Client: The target is a PilZ domain-containing protein from Oceanospirillaceae: MTVQTSADQRMEPRWVLKSTVSVFQTDTKEYLGLLVNCSTAGLMLSTYQPMEPGVTINIDLVDIPPNIDGRRTGQCTAEVMWSDQLTPSLYGSGCRVIEATDIMRSMMKQYTHT

The starting nanobody is: DVQLVESGGGLVQAGGSLRLSCAASGFTLSSSHVYWGRQAPGKGREWVSDISPNGGKKYYASSVKGRFTISRDNAKNTLYLQMNNLKPEDTALYYCVKLDPGFNGSIEYVWGQGTQVTVSS

Predicted starting complex, target first:
């Protein structure tokens, strides 16, 4: 049973995506994990490595069907604000976006409104 | 609709093998976080194994490492758990679990119905 009912007191709804956007480190092209949530200014990521709060990361977000027709890559620089363990292998991290490409900003707006 | 349907459970003697399947619909496994968990009778839920969406990294609970192997078939959108050298303590209801973003900015968990594995001595 999916919990997709009442919004919390902050009243900023986040849409459940049918597919999750993949996240790679820009420089090394290493697979980091998935985009879990986003807003116009922030990202929530799930990764297979812990992240240290205060660190700045450069990431590529890759979006493919069925989210879009074809392939789209956004790129941003983000600061890790918090990181928590979700499972023994998986970590969730909240990040503040510092700089982003035009494609990345478009992706964030689309996910926030969909 | 997002669905996870487990199958392949059954009764097996200790030392035996089973292969569990988790058929996913309504989303793409290779772009999602989905893992195997289990719940033994009278106990809490236990994480068992997961595989990174690109398939490059596989992770196991210490109690099953070396005996269980997780894999995924992207064309069939199906997650597998190969269980070898089964022990009575592996007896449990086995589930697939998907992480979803919640409407309140939290992470939500979507559970399958589970498939029963019973290991007799």
């Amino acid at each position: 049973m999916t919990v997709q009912t009442s919004a919390d007191q902050r009243m900023e709804p986040r849409w459940v995506l049918k597919s999750t956007v993949s996240v790679f480190q820009t420089d090394t092209k290493e697979y980091l994990g998935l985009l879990v949530n986003c807003s116009t200014a922030g990202l929530m990521l799930s990764t297979y490595q812990p992240m240290e709060p205060g660190v700045t990361i450069n990431i590529d977000l890759v979006d493919i069907p069925p989210n879009i027709d074809g392939r789209r890559t956004g790129q941003c620089t983000a600061e890790v604000m918090w990181s928590d363990q979700l499972t023994p292998s998986l970590y969730g991290s909240g990040c503040r976006v510092i700089e982003a490409t035009d494609i990345m900003r478009s992706m964030m707006k689309q996910y926030t409104h969909t | 609709d997002v669905q996870l349907v487990e199958s392949g459970g059954g009764l097996v003697q200790a030392g035996g093998s089973l292969r569990l399947s988790c058929a996913a619909s309504g989303f793409t496994l290779s772009s999602s976080h989905v893992y195997w968990g289990r719940q033994a009778p009278g106990k809490g839920r236990e994480w068992v194994s997961d595989i990174s969406p690109n398939g490059g990294k596989k992770y196991y609970a210490s109690s099953v490492k070396g005996r269980f192997t997780i894999s995924r078939d992207n064309a069939k959108n199906t997650l597998y758990l190969q269980m070898n050298n089964l022990k009575p303590e592996d007896t449990a209801l086995y589930y697939c679990v998907k992480l979803d973003p919640g409407f309140n900015g939290s992470i939500e968990y979507v559970w399958g119905q589970g498939t029963q594995v019973t290991v007799s001595s």

Consultant: Every structure and outcome here is a computed prediction, and none is an experimental measurement.

Client: The first round is S52M, numbering sequentially along each chain. The binder's Ser52, in CDR2, rests against target Tyr48. How do you rate the edit?

Consultant: Beneficial, by prediction, so it enters the parent, the design that further edits build on. Met52 keeps target Tyr48 and also reaches target Tyr31, and its long, flexible side chain probably suits those rings. The pose shifts: binder Leu99 gains target Leu86, while binder Ser31 loses a backbone hydrogen bond to target Thr20.

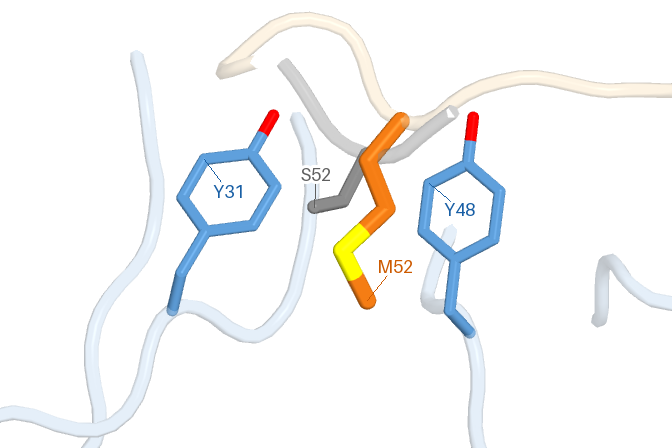
S52M beside target Tyr31 and Tyr48, with the old side chain gray, the new one orange and target residues blue. Throughout, dashed lines are the polar contacts of just the one model drawn; only those that persist from model to model count as bonds in the text.

Client: Binder Tyr59, in CDR2, lies against target Tyr48 and Ser89. Is binding worse or better with Y59Q?

Consultant: Neither; predicted binding is about the same, and the parent keeps tyrosine. Gln59 touches target Ser89 but no longer Tyr48, suggesting that the contact between the rings is dispensable here.

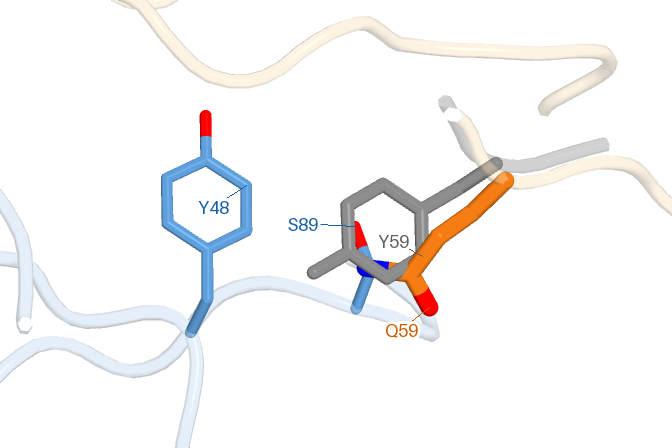
Y59Q with target Tyr48 and Ser89.

Client: Binder Met52 contacts target Tyr31 and Tyr48. If M52K were made, would binding suffer?

Consultant: Yes, predicted binding suffers badly, and methionine stays. No reliable pose emerges, so there are no new contacts to read. Lysine is similarly long and flexible, which suggests that its charged tip is poorly accommodated.

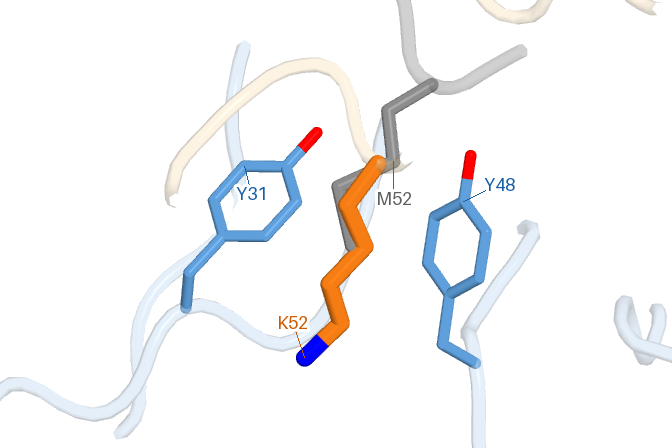
M52K with target Tyr31 and Tyr48.

Client: Binder Glu108, in CDR3, has no consistent contact with the target. Does E108G improve binding, or is it a liability?

Consultant: It's a predicted liability and is dropped. Gly108 only grazes target Gln4, and the pose shifts. The contacts don't explain the loss, though glycine may loosen the loop.

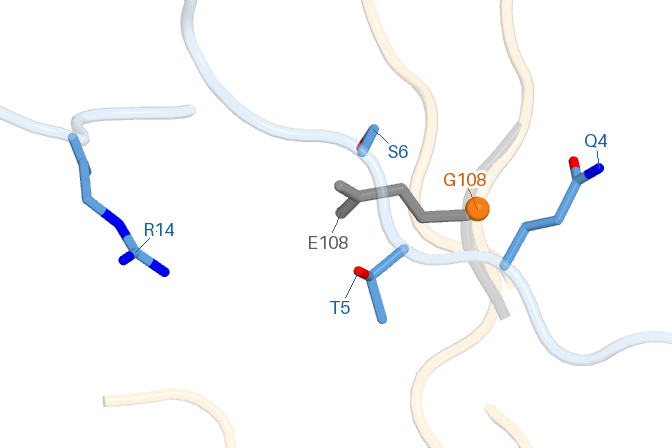
E108G with target Gln4, Thr5, Ser6 and Arg14.

Client: Back to binder Met52, against target Tyr31 and Tyr48. How do you rate M52I?

Consultant: Very harmful, according to the prediction, so the parent is unchanged. Ile52 still touches both tyrosines, so the contacts alone give no explanation. Isoleucine branches next to the backbone and may be unable to settle against the rings as methionine does.

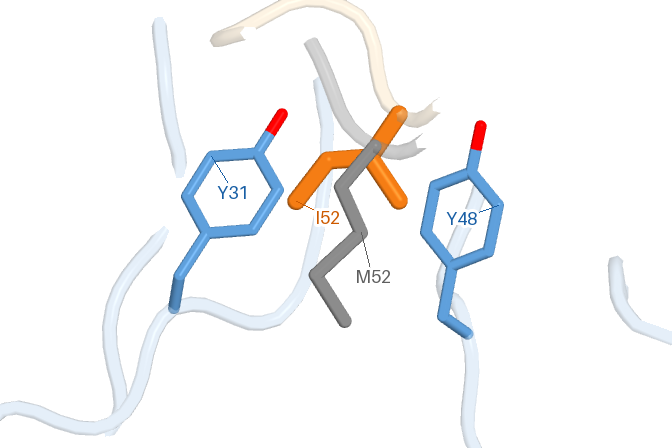
M52I with target Tyr31 and Tyr48.

Client: In the binder's CDR2, Met52 and Pro53 both touch target Tyr31 and Tyr48, and the proline also meets target Leu34. Is binding worse or better with M52T/P53R?

Consultant: Far worse in the prediction, and neither edit is kept. The binder can't be placed with confidence. Threonine is short and branched, while arginine brings bulk and charge to a largely hydrophobic patch; either or both could be responsible.

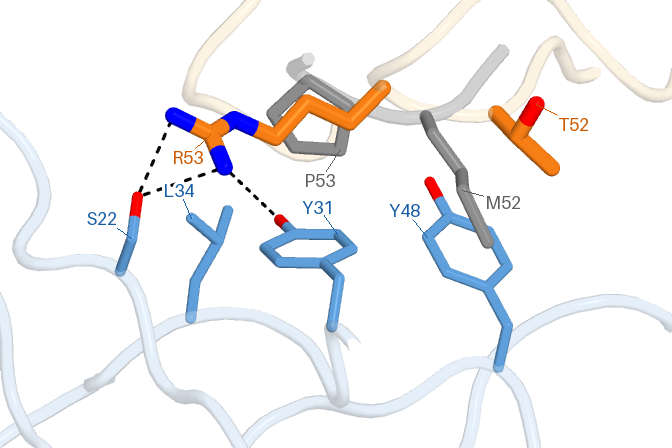
M52T/P53R with target Ser22, Tyr31, Leu34 and Tyr48.

Client: Binder Ser32, in CDR1, just brushes target Leu34. Would binding suffer with S32D?

Consultant: Yes, it is expected to suffer, so serine stays. Asp32 makes the same faint contact, but the pose shifts. A carboxylate near a hydrophobic side chain may lose some of its surrounding water without gaining a partner.

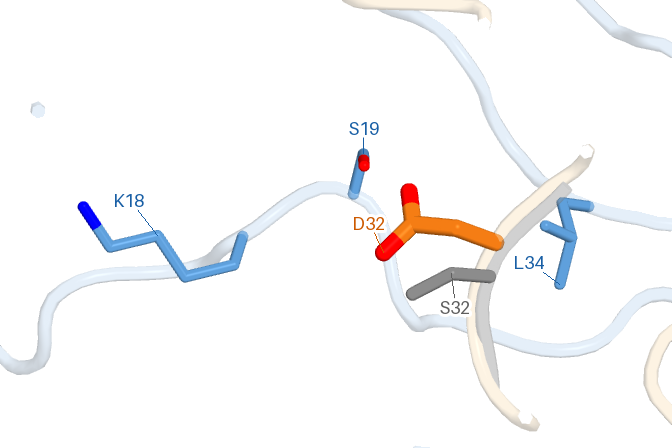
S32D with target Lys18, Ser19 and Leu34.

Client: In CDR2, binder Asn54 touches target Tyr31, and binder Tyr59 meets target Tyr48 and Ser89. Does N54I/Y59F improve binding, or is it a liability?

Consultant: It improves predicted binding, and both edits join the parent. Ile54 keeps target Tyr31 and adds Phe24, while Phe59 retains the tyrosine's partners. Binder Ser31 regains its backbone hydrogen bond to target Thr20; binder Pro53 and Leu99 lose target Leu34 and Leu86, respectively. Isoleucine's wider hydrophobic contact is a plausible reason, but this round can't divide the credit between the edits.

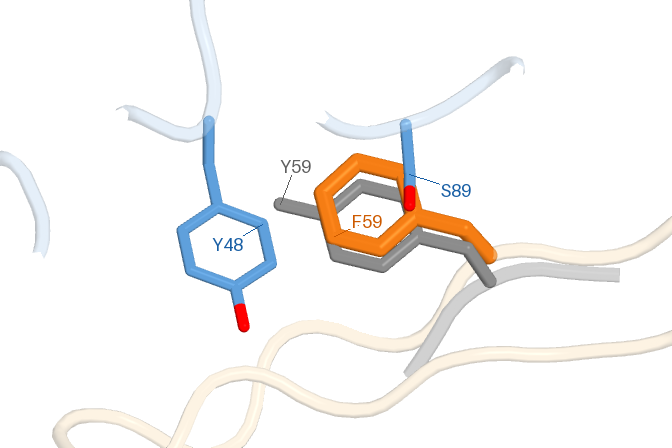
Y59F with target Tyr48 and Ser89.

Client: In this new parent, Met52 still lies against target Tyr31 and Tyr48. How does M52I rate here?

Consultant: Very harmful to predicted binding again, and methionine is retained. This time Ile52 holds only target Tyr48, the pose shifts, and binder Ser31 loses its hydrogen bond to target Thr20. The same result in both parents suggests that this position needs a particular shape as well as hydrophobicity.

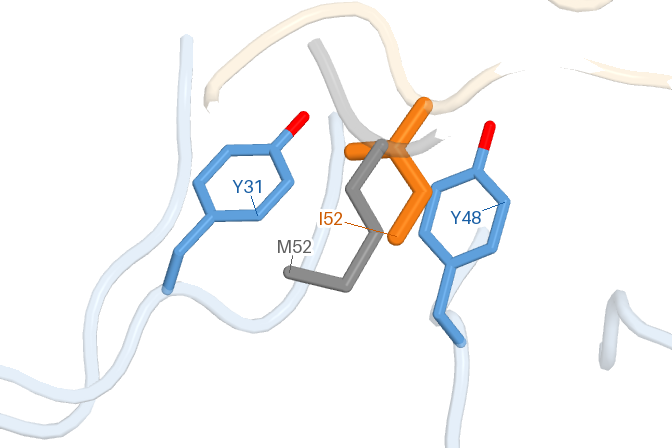
M52I with target Tyr31 and Tyr48.

Client: Binder Asp100, in CDR3, makes no lasting contact with the target. Is binding worse or better with D100T?

Consultant: Neither; it is computed to be about the same, and aspartate stays. Thr100 finds no steady partner either. The backbone hydrogen bond from binder Ser31 to target Thr20 disappears, which suggests that this bond counts for little.

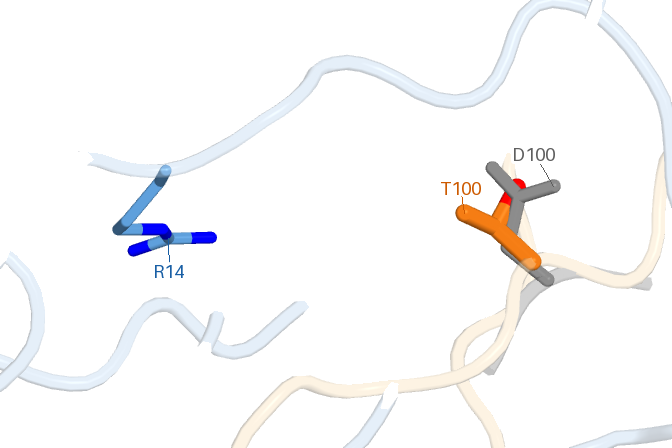
D100T with target Arg14.

Client: Binder Asp50, in CDR2, hydrogen-bonds to target Ser89, and binder Tyr109, in CDR3, grazes target Met1, Thr2 and Leu86. If D50F/Y109F were made, would binding suffer?

Consultant: Yes, severely, by prediction, and the pair is discarded. There is no trustworthy pose. Phenylalanine can't make the aspartate's hydrogen bond and needs more room, but the loss of the tyrosine's hydroxyl may also contribute.

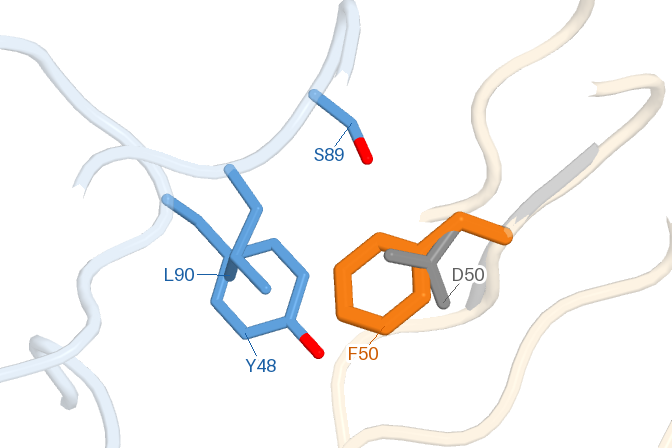
D50F laid onto the parent's pose, with target Tyr48, Ser89 and Leu90.

Client: What about D50V alone, replacing that same partner of target Ser89? Is it an improvement or a liability?

Consultant: A large predicted liability, so the binder keeps Asp50. Again the complex can't be modelled confidently. Valine is much smaller than phenylalanine, so bulk alone is an unlikely explanation; the site probably needs the polar group that bonds to target Ser89.

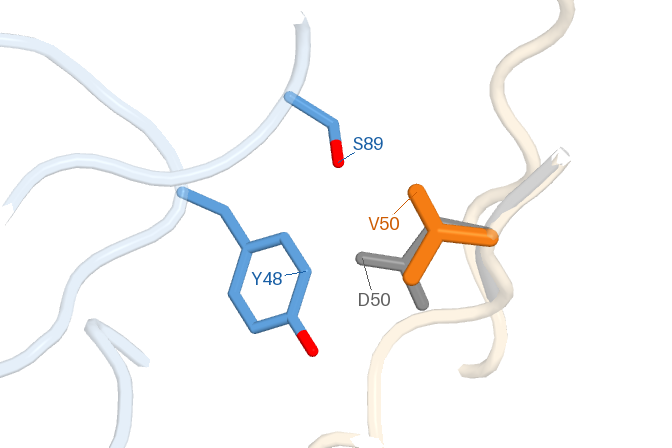
D50V laid onto the parent's pose, with target Tyr48 and Ser89.

Client: Binder Phe59 rests on target Tyr48 and Ser89. How do you rate F59L?

Consultant: Very harmful, the prediction says, and phenylalanine stays. Leu59 keeps target Tyr48 but loses Ser89, although binder Leu99 picks up target Leu90. Tyrosine, glutamine and phenylalanine all reach that serine, so reach may matter more here than an aromatic ring, bearing in mind that the glutamine result comes from an earlier parent.

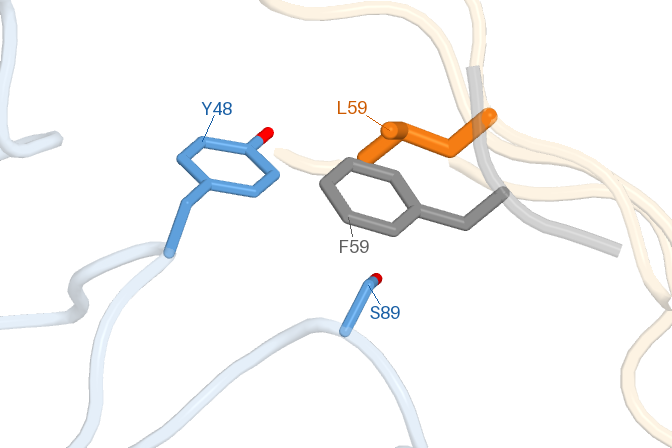
F59L with target Tyr48 and Ser89.

Client: Binder Phe103, in CDR3, lightly touches target Arg14. Is binding worse or better with F103L?

Consultant: Neither; modelled binding is essentially unchanged, and the edit isn't carried forward. Leu103 has no consistent target contact, so the ring's brush with the arginine probably contributes little.

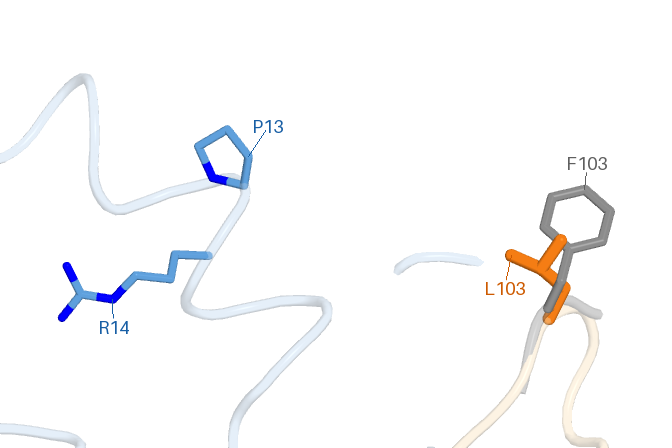
F103L with target Pro13 and Arg14.

Client: Binder His33, in CDR1, nestles among target Leu34, Ser46, Tyr48 and Leu90, hydrogen-bonding to Tyr48 and to the side chain and backbone of Ser46. Binder Tyr109 skims target Met1, Thr2 and Leu86. Would binding suffer with H33Y/Y109I?

Consultant: Yes, predicted binding suffers, and the parent stands. The pose shifts, with Tyr33 lying against target Tyr48, Thr87 and Leu90 and hydrogen-bonding to Thr87 and Ser89. Ile109 has no stable contact. The new bonds may not make up for the histidine's, though either edit could carry the cost.

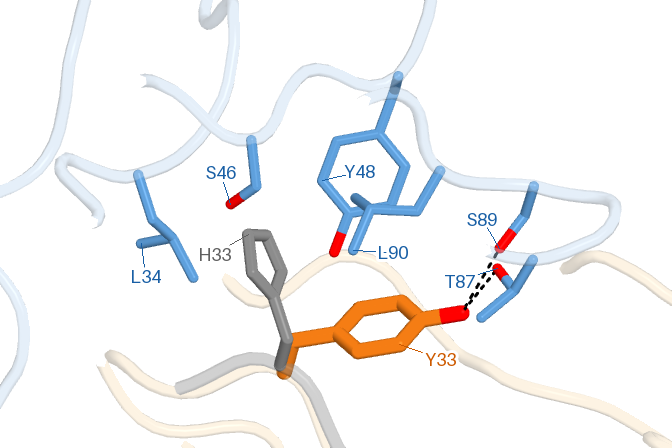
H33Y with target Leu34, Ser46, Tyr48, Thr87, Ser89 and Leu90.

Client: H33V replaces only that histidine, with its bonds to target Ser46 and Tyr48. Does it improve binding, or is it a liability?

Consultant: It's a serious liability in the prediction, and histidine is kept. Val33 touches only target Leu34, and a new backbone hydrogen bond from binder Gly102 to target Asn37 doesn't compensate. Valine is probably too short to fill the site, and its side chain can't form hydrogen bonds.

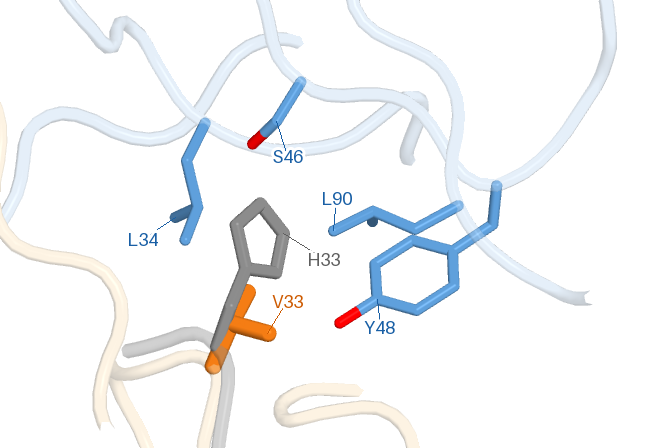
H33V with target Leu34, Ser46, Tyr48 and Leu90.

Client: Binder Pro53 now contacts target Tyr31 and Tyr48. How do you rate P53L?

Consultant: Beneficial, by prediction, and it joins the parent. Leu53 lies against target Tyr31 and Leu34 and makes a backbone hydrogen bond to target Tyr48. As the pose shifts, binder Asp50 settles against target Ser89, and binder Leu99 regains target Leu86. Leucine offers a longer hydrophobic side chain and the backbone NH that proline lacks, and either may help.

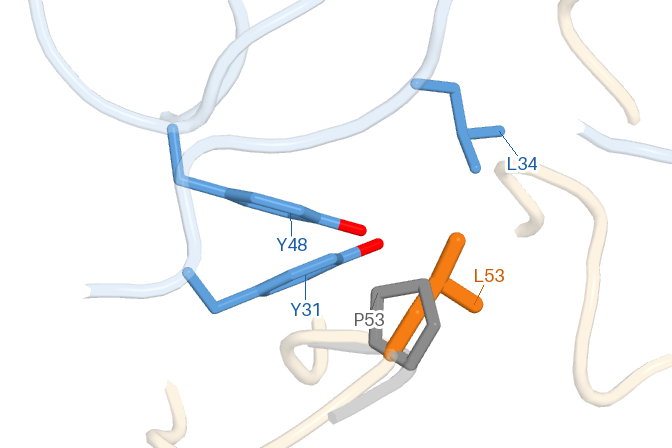
P53L with target Tyr31, Leu34 and Tyr48.

Client: Which design comes out best overall?

Consultant: The one carrying S52M/P53L/N54I/Y59F, all in CDR2. It is predicted to bind far better than the starting nanobody, with moderate confidence in the modelled interface. Its sequence is: DVQLVESGGGLVQAGGSLRLSCAASGFTLSSSHVYWGRQAPGKGREWVSDIMLIGGKKFYASSVKGRFTISRDNAKNTLYLQMNNLKPEDTALYYCVKLDPGFNGSIEYVWGQGTQVTVSS

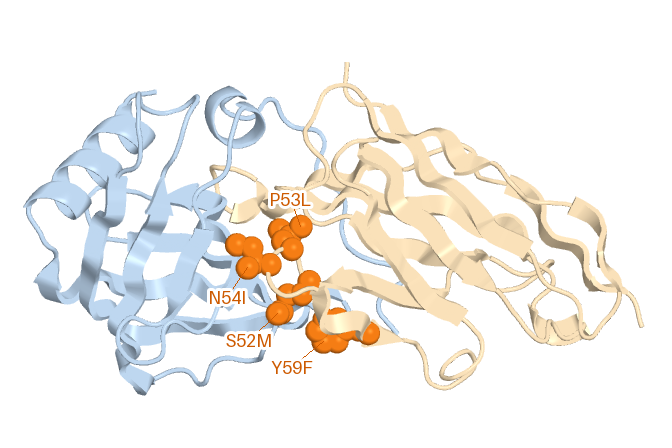
The whole final complex, with the target pale blue, the binder pale orange and the side chains that differ from the start as orange spheres.

Client: What does this target want from a binder?

Consultant: The predictions favor hydrophobic CDR2 side chains over target Phe24, Tyr31, Leu34 and Tyr48: a flexible methionine at binder position 52, leucine at 53 and isoleucine at 54, the last assessed only together with Y59F. At binder position 59, they favor a side chain that reaches target Ser89, as phenylalanine does.

They also favor keeping the polar anchors: binder His33, hydrogen-bonded to target Ser46 and Tyr48, and binder Asp50, bonded to target Ser89. Around these, binder Tyr35 and Trp47 cover target Thr87, and binder Leu99 and Ile107 meet target Leu86, though no round tests them. The CDR3 edits D100T and F103L make little predicted difference.

The predictions argue against isoleucine or lysine at binder position 52, leucine at 59, aspartate at 32 and glycine at 108. They also weigh heavily against trading the binder's His33 or Asp50 for a nonpolar side chain: added hydrophobic contact appears to pay only where its shape fits and those hydrogen bonds survive.